The target is flavodoxin from Coriobacteriales.

Target sequence: MAKALVAYFSASGTTKRVAKRLAKAAGADLFRIEPEVPYTSADLNWRDRQSRTTKEKNDHSIRLALKGAVLDVSGYDVVYVGFPIWWYTSPNIVNTFLESADFSGKTIVPFATSGGNNAAASSCDLTPSAPGAQGEPGVFLNGATDARLVKLVQQYA

Starting nanobody binder, numbered sequentially along the chain: QVQLVESGGGLVQAGGSLRLSCAASGRTFSTSAVAWFRQAPGKEREFVAAVFRLGGTAYADSVKGRFTISRDNAKNTVFLQMNSLKPEDTAVYYCAANEFVFNIDSPEDYEYWGQGTQVTVSS

Predicted complex (target, then binder):
Amino acid sequence: MAKALVAYFSASGTTKRVAKRLAKAAGADLFRIEPEVPYTSADLNWRDRQSRTTKEKNDHSIRLALKGAVLDVSGYDVVYVGFPIWWYTSPNIVNTFLESADFSGKTIVPFATSGGNNAAASSCDLTPSAPGAQGEPGVFLNGATDARLVKLVQQYA
Amino acid sequence: QVQLVESGGGLVQAGGSLRLSCAASGRTFSTSAVAWFRQAPGKEREFVAAVFRLGGTAYADSVKGRFTISRDNAKNTVFLQMNSLKPEDTAVYYCAANEFVFNIDSPEDYEYWGQGTQVTVSS
């Protein structure tokens, strides 16, 4: 039986709520991806061209330091990676997480929430940050029913 | 109704080793995340290590490579093997558990706590 991890970054709580439900459906462990320097309201102001998130969106080479515990991923077969879509792409902290450990041989399933759609979610390509992993098309899970979450989990069981 | 009891603390010289145990009663650990925290006098409680329900582990940077957390579900017990101990490891060590944890390094996410066991590392 595949051992699953749900790793997620959440700014507003939407991704957190979906990640919890997905972890329960998968019987998975749950891990919060957290930047060492937390985002403030000013940082999240997309109308400010000098805000932290605006700078991060405009330079996808930026990597943010992770806060907290060092996770050992070696025992997981499937890793669901959850995030809000920011400007039709994943936040850079997600790339930092994937680069912080060896995901080779694992299946990576991105899932997205917030203002995106299935097309935006499926176009998020995280595989450059997880060399040797089997990258799967991302899925958009806003409003997902428990039945849809179970179906997704069964696909990668 | 869950009770957690730590044991294995004591006095040890720098460079030495100790093995802490956390035993649970009234409820099985097999469905819980379990963590060790520590608190030195006058300091905030800080995360040391956790073992997840599926056996994944996480460590504070300051202990990685020196400490190993493990679980034995048959004995309903979690262990913390502490090697290469340093005087800055001196603290009361607490075992904590919850069925589901969002932030593994946040004491607020843990519902059940033991009373603690003292670890003292002399120079």

All structures and binding effects here are computed, and none has been tested by experiment.

The first candidate changes D to S at position 105 in the binder's CDR3 loop, where the aspartate grazes target G68 and A69. The substitution is likely an improvement and becomes the template. Serine grazes the same residues, while binder A58 gains contact with target L71. Shedding a charge beside this uncharged stretch may help the binder settle.

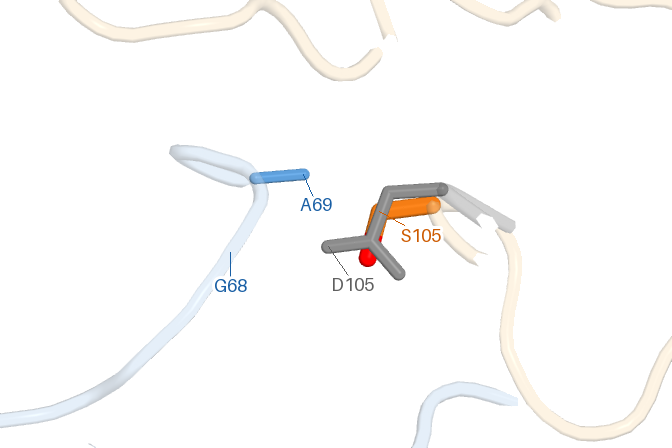
D to S at binder position 105, with the old side chain gray, the new one orange, and target G68 and A69 blue. These views use one predicted model apiece and draw its polar contacts as dashes; only those that persist from model to model count as bonds in the text.

The next candidate alters CDR2: F to W at position 52, R to L at 53 and A to E at 58. In the template, F52 rests against target D29 and L71, R53 hydrogen-bonds to the backbone of target G27, and A58 meets target L71. This variant's predicted grip is far looser than before, and it is set aside. No reliable bound arrangement emerges. Extra bulk or a charge near target L71 could be responsible, but the effects cannot be separated.

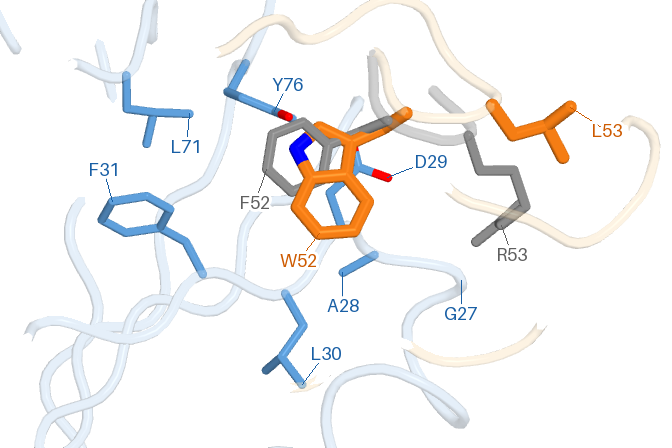
F to W at position 52 and R to L at 53, overlaid on the template's pose near target G27, D29 and L71.

Binder F102 lies against target K16, K20 and L30. With F to Y at position 102 in place, modelled binding stays about level, so the template keeps phenylalanine. Tyrosine hydrogen-bonds to target K20 and, through its backbone, to target Y8, but loses the L30 contact. These changes may offset each other.

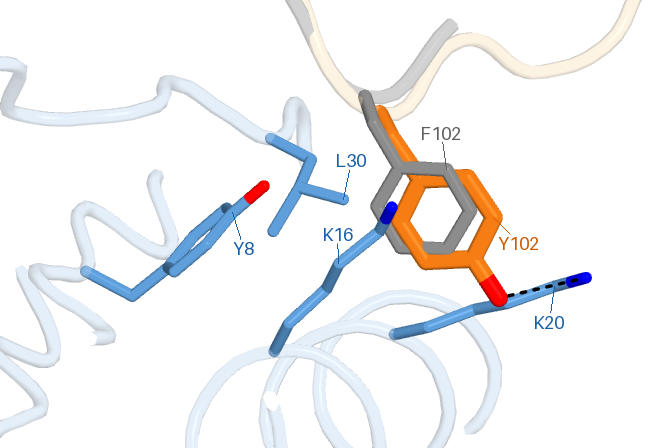
F to Y at position 102, with target Y8, K16, K20 and L30.

Another candidate combines R to Q at position 53, L to F at 54 and S to G at 105. Binder R53 bonds to target G27, L54 contacts target A28 and D29 with a backbone bond to the latter, and S105 skims target G68 and A69. Together, the substitutions are predicted to weaken binding greatly and are dropped. Glutamine keeps the G27 bond, but phenylalanine lies against target K3 and Y76 instead, and glycine makes no lasting contact. Binder F47, A58 and Y59 also lose their hold on target A69 to L71, suggesting a shift across the interface.

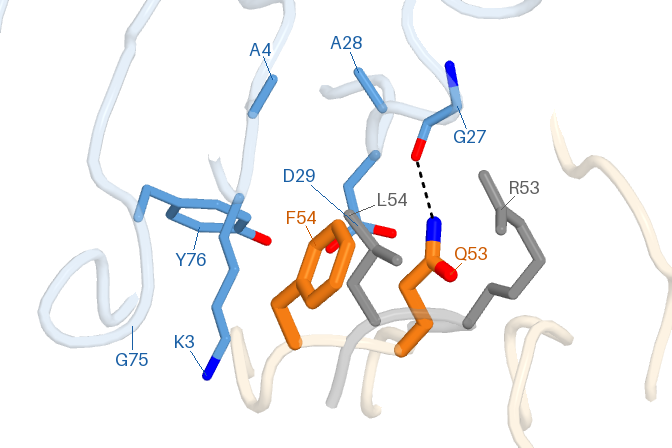
L to F at position 54 and R to Q at 53, with target K3, G27, D29 and Y76.

F to G at position 52 removes the binder ring that meets target D29 and L71. The prediction is a large regression from the template, which stands. The candidate cannot be placed on the target with confidence. Glycine probably leaves a gap and makes CDR2 more flexible.

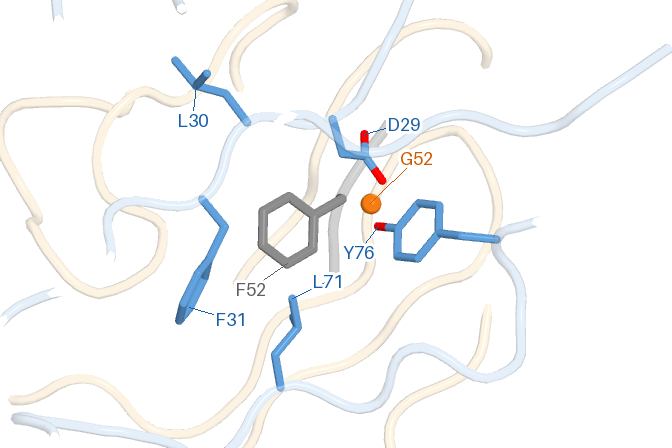
F to G at position 52, with target D29, F31 and L71.

I to V at position 104 shortens a binder side chain that rests on target F31 and A69. The mutant's computed binding is enhanced, and it becomes the template, retaining S105. Valine only brushes those residues, so added contact does not explain the gain. A smaller side chain may let the surrounding loop sit more comfortably.

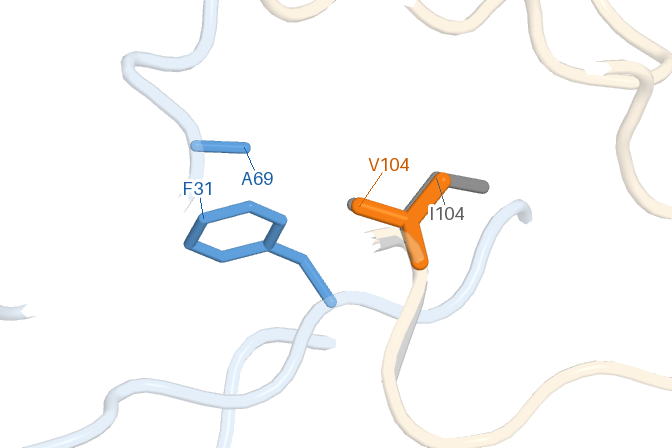
I to V at position 104, with target F31 and A69.

Next come T to L at position 57, F to I at 100 and F to Y at 102. Binder T57 pairs backbones with target D72, both phenylalanines contact target K20 and L30, and F102 also reaches target K16. The combination is likely a setback and is not kept. The D72 bond survives, and tyrosine adds hydrogen bonds to target K20 and R32, but isoleucine only grazes K20 and binder A58 loses target L71. Lost packing may outweigh the new bonds.

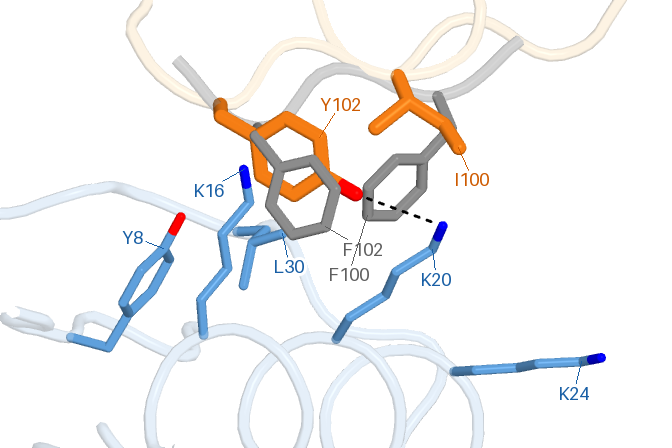
F to Y at position 102 and F to I at 100, with target K16, K20 and L30.

E to S at position 108 replaces a CDR3 residue with no persistent target contact. The variant's modelled grip is looser than before, so glutamate stays. Serine makes no lasting contact either, leaving the result unexplained by the interface.

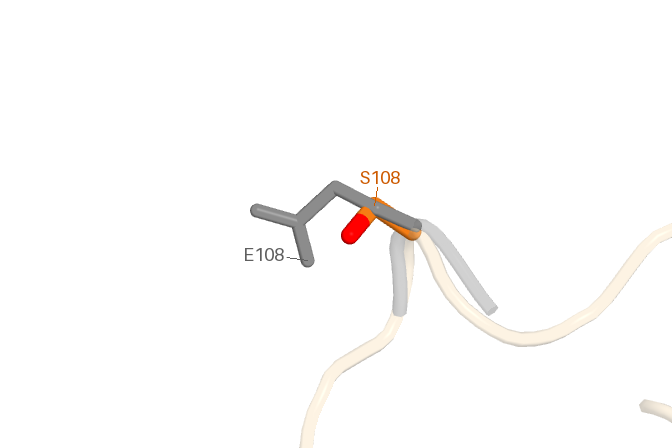
E to S at position 108, with no target residue close enough to draw.

Binder R53 hydrogen-bonds to the backbone of target G27. With R to I at position 53, predicted binding falls, and the template is unchanged. The G27 bond gives way to one from the isoleucine backbone to target D29. A branched, nonpolar side chain may suit this site less well than arginine's long, polar one.

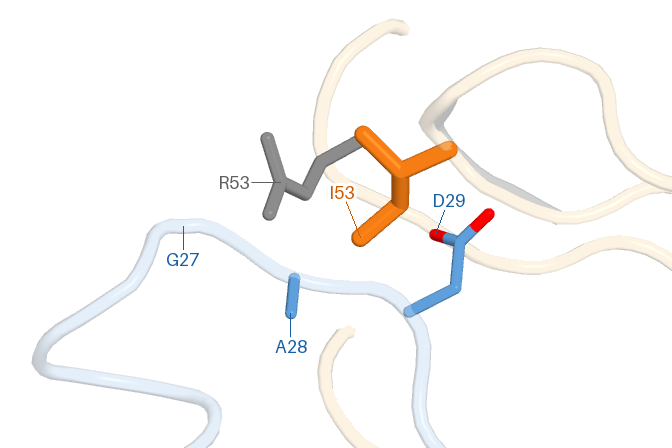
R to I at position 53, with target G27, A28 and D29.

N to W at position 103 replaces a binder residue that leans on target R32 and hydrogen-bonds to target E34. The substitution is expected to weaken binding severely and is discarded. No convincing complex is predicted, perhaps because the large indole ring fits poorly beside these charged residues.

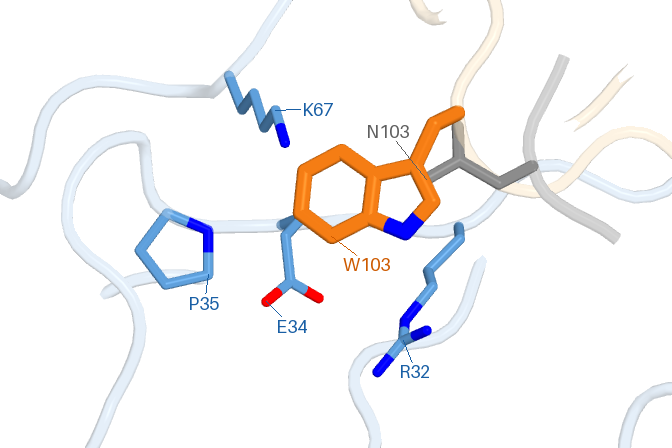
N to W at position 103, with target R32, E34, P35 and K67.

The following candidate carries F to L at position 52, V to P at 101 and F to Y at 102. Binder F52 contacts target D29 and L71, V101 brushes target L30, and F102 lies against target K16, K20 and L30. The set is a predicted improvement on the template and replaces it. Leucine keeps the D29 contact, proline still brushes L30, and tyrosine rests on both lysines while its backbone bonds to target Y8. Binder R53 loses target G27, but binder G56 gains a backbone bond to target D29, and binder F100 gains one to target K20 along with contact to A23. Proline may stiffen CDR3 in a useful shape, though this candidate alone cannot assign credit.

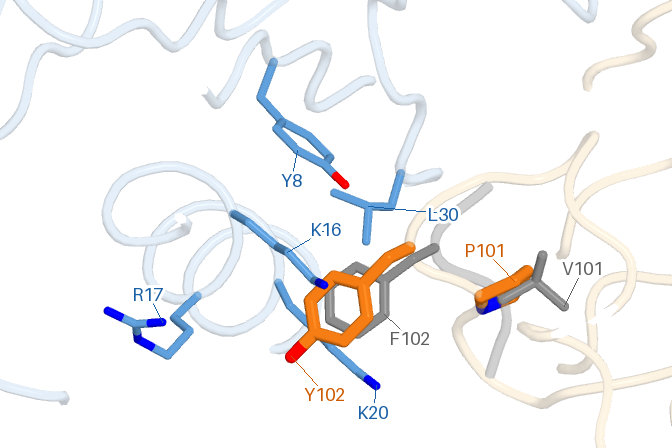
F to Y at position 102 and V to P at 101, with target Y8, K16, K20 and L30.

Y to F at position 102 removes the hydroxyl from the binder residue now engaging target Y8, K16 and K20. The mutant's computed binding is sharply diminished, so tyrosine stays. Phenylalanine keeps the same direct contacts, yet the backbone bonds from binder G56 and F100 disappear. Since tyrosine made little difference earlier, its value appears to depend on the surrounding residues, possibly including binder P101.

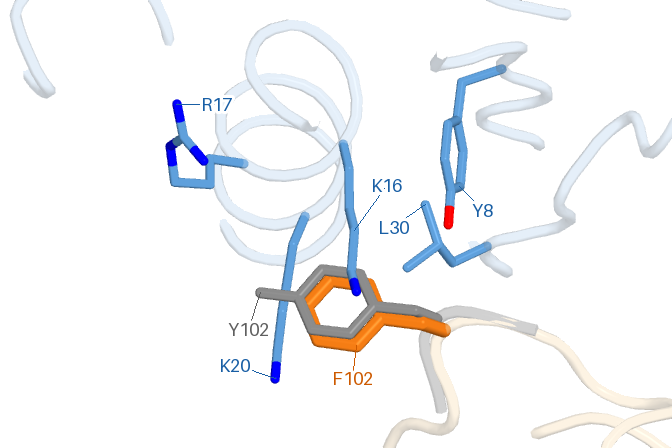
Y to F at position 102, with target Y8, K16, K20 and L30.

Binder F100 spreads over target K20, A23, K24 and L30, with a backbone bond to K20. F to L at position 100 is likely a wash and is not adopted. Leucine retains the bond and the K20 and L30 packing, although A23 and K24 drop away and binder G56 loses its bond. The retained contacts may be the important ones, since the earlier isoleucine largely lost them.

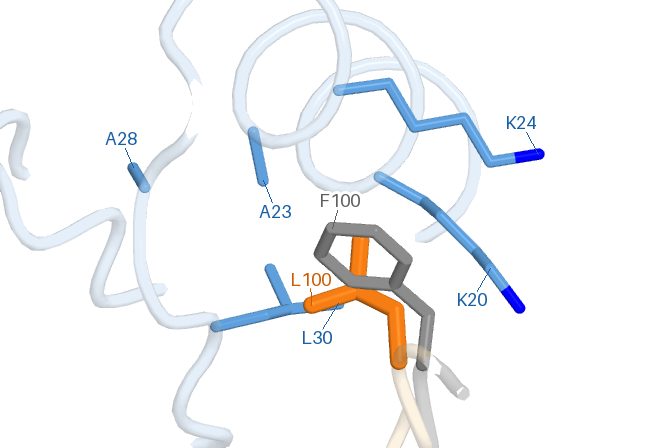
F to L at position 100, with target K20, A23, K24 and L30.

N to S at position 103 shrinks the binder residue touching target R32 and E34. This variant's predicted grip is about as tight as before, and the template keeps asparagine. Serine preserves both interactions, and binder S105 gains a bond to target E34 while binder F100 loses its bond to target K20. A small hydrogen-bonding side chain seems sufficient here.

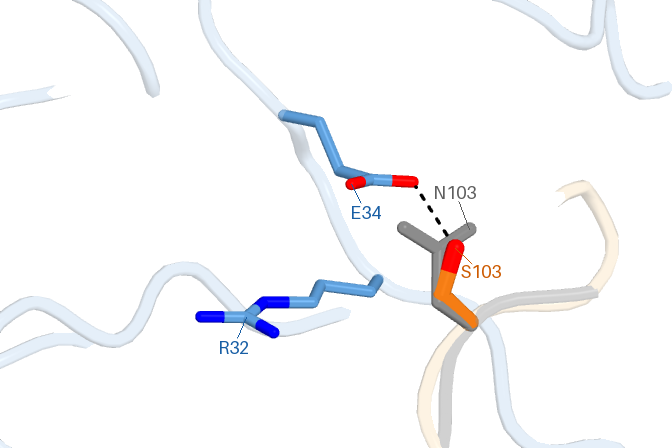
N to S at position 103, with target R32 and E34.

Binder L54 sits against target A28 and D29, its backbone bonded to D29. With L to N at position 54, modelled binding stays roughly level, and leucine is retained. Asparagine keeps that bond and trades the packing for hydrogen bonds to target K3 and G27, which plausibly compensate.

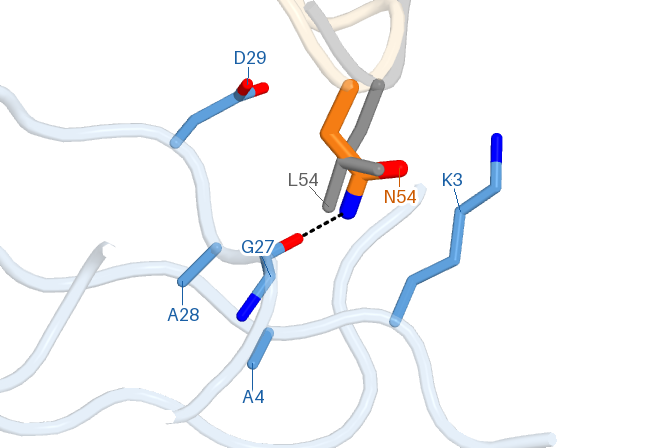
L to N at position 54, with target K3, G27, A28 and D29.

Another candidate joins L to G at position 52, Y to F at 102 and V to P at 104. Binder L52 touches target D29, Y102 engages target Y8, K16 and K20, and V104 now rests on target F31. These substitutions are predicted to weaken binding greatly and are not carried forward. No dependable binding geometry is found. Glycine at 52 and the return to phenylalanine at 102 were each damaging alone, so proline's share is unknown.

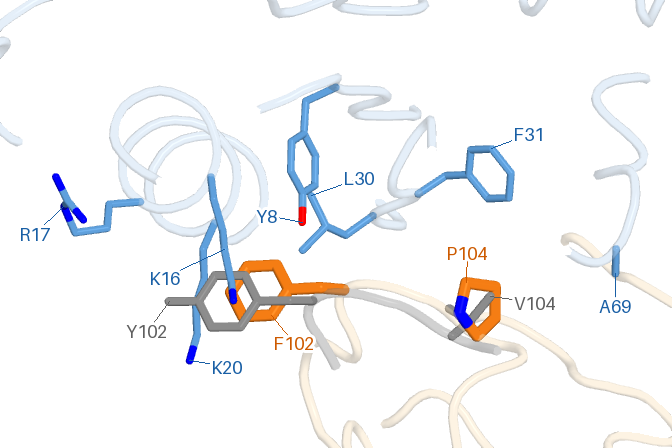
Y to F at position 102 and V to P at 104, with target Y8, K16, K20 and F31.

In the current template, R53 lies against target A28 and bonds through its backbone to target D29. R to S at position 53 is a predicted regression, so arginine remains. Serine adds a side-chain bond to D29 but loses the A28 contact, and binder G56 loses its own D29 bond. As with isoleucine, a shorter side chain may support this part of CDR2 less well.

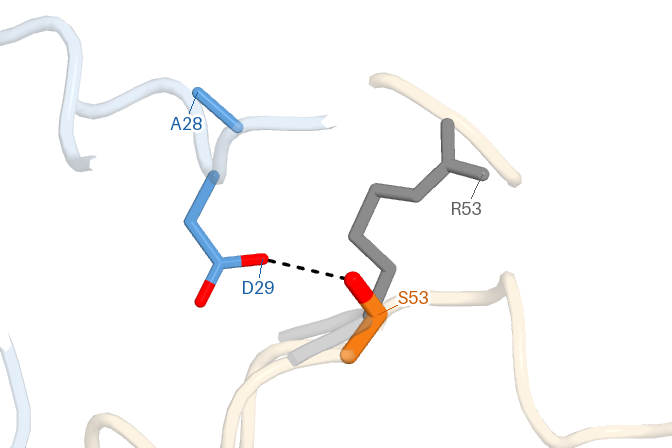
R to S at position 53, with target A28 and D29.

A to L at position 58 enlarges the binder side chain touching target L71. The mutant's computed binding is diminished, and alanine stays. Leucine reaches target F31, A69, V70 and L71, and binder Y102 picks up target R32. However, binder Y59 and K64 let go of target V70, and binder F100 loses its backbone bond. The added bulk may wedge the neighboring backbones apart.

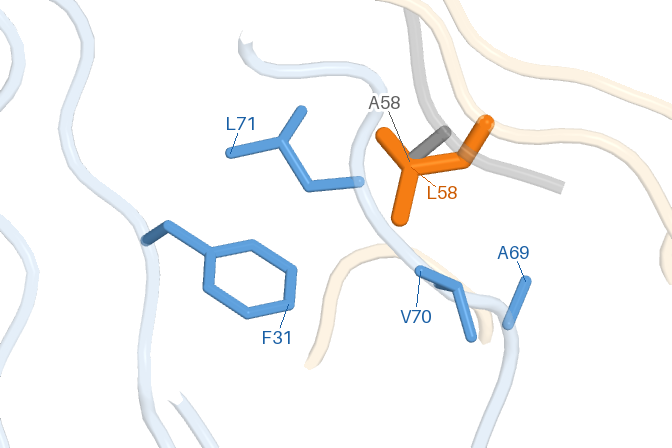
A to L at position 58, with target F31, A69, V70 and L71.

The best design carries F to L at position 52, V to P at 101, F to Y at 102, I to V at 104 and D to S at 105. It is predicted to bind far better than the starting nanobody, with a confidently modelled interface.

Final sequence: QVQLVESGGGLVQAGGSLRLSCAASGRTFSTSAVAWFRQAPGKEREFVAAVLRLGGTAYADSVKGRFTISRDNAKNTVFLQMNSLKPEDTAVYYCAANEFPYNVSSPEDYEYWGQGTQVTVSS

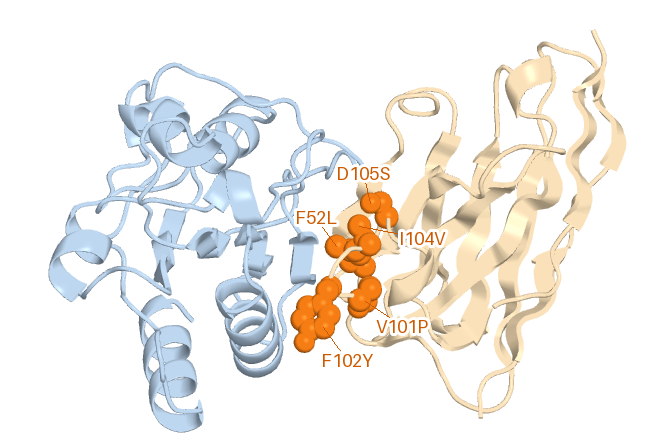
The whole final complex, with the target pale blue, the binder pale orange and side chains that differ from the start as orange spheres.

The predictions favor a binder whose CDR2 offers backbone hydrogen bonds: from positions 53, 54 and 56 to target D29, and from 57 and 59 to target D72 and V70. Framework F47 and K64 add packing against target A69 and V70. Within CDR2, the favored side chains are a hydrophobic one such as leucine at 52, arginine at 53, leucine or asparagine at 54, and a small alanine at 58.

In CDR3, they favor phenylalanine or leucine at 100 against target K20 and L30, and tyrosine at 102, accompanied by P101 and L52, against the target's helical K16 and K20. Position 103 suits a small polar residue beside target R32 and E34, 104 suits valine against target F31, and 105 suits serine over aspartate. The predictions argue against glycine at 52, isoleucine or serine at 53, bulk at 58 or 103, and serine in place of binder E108. Extra contacts appear to be a poor trade when they cost the backbone bonds already in place.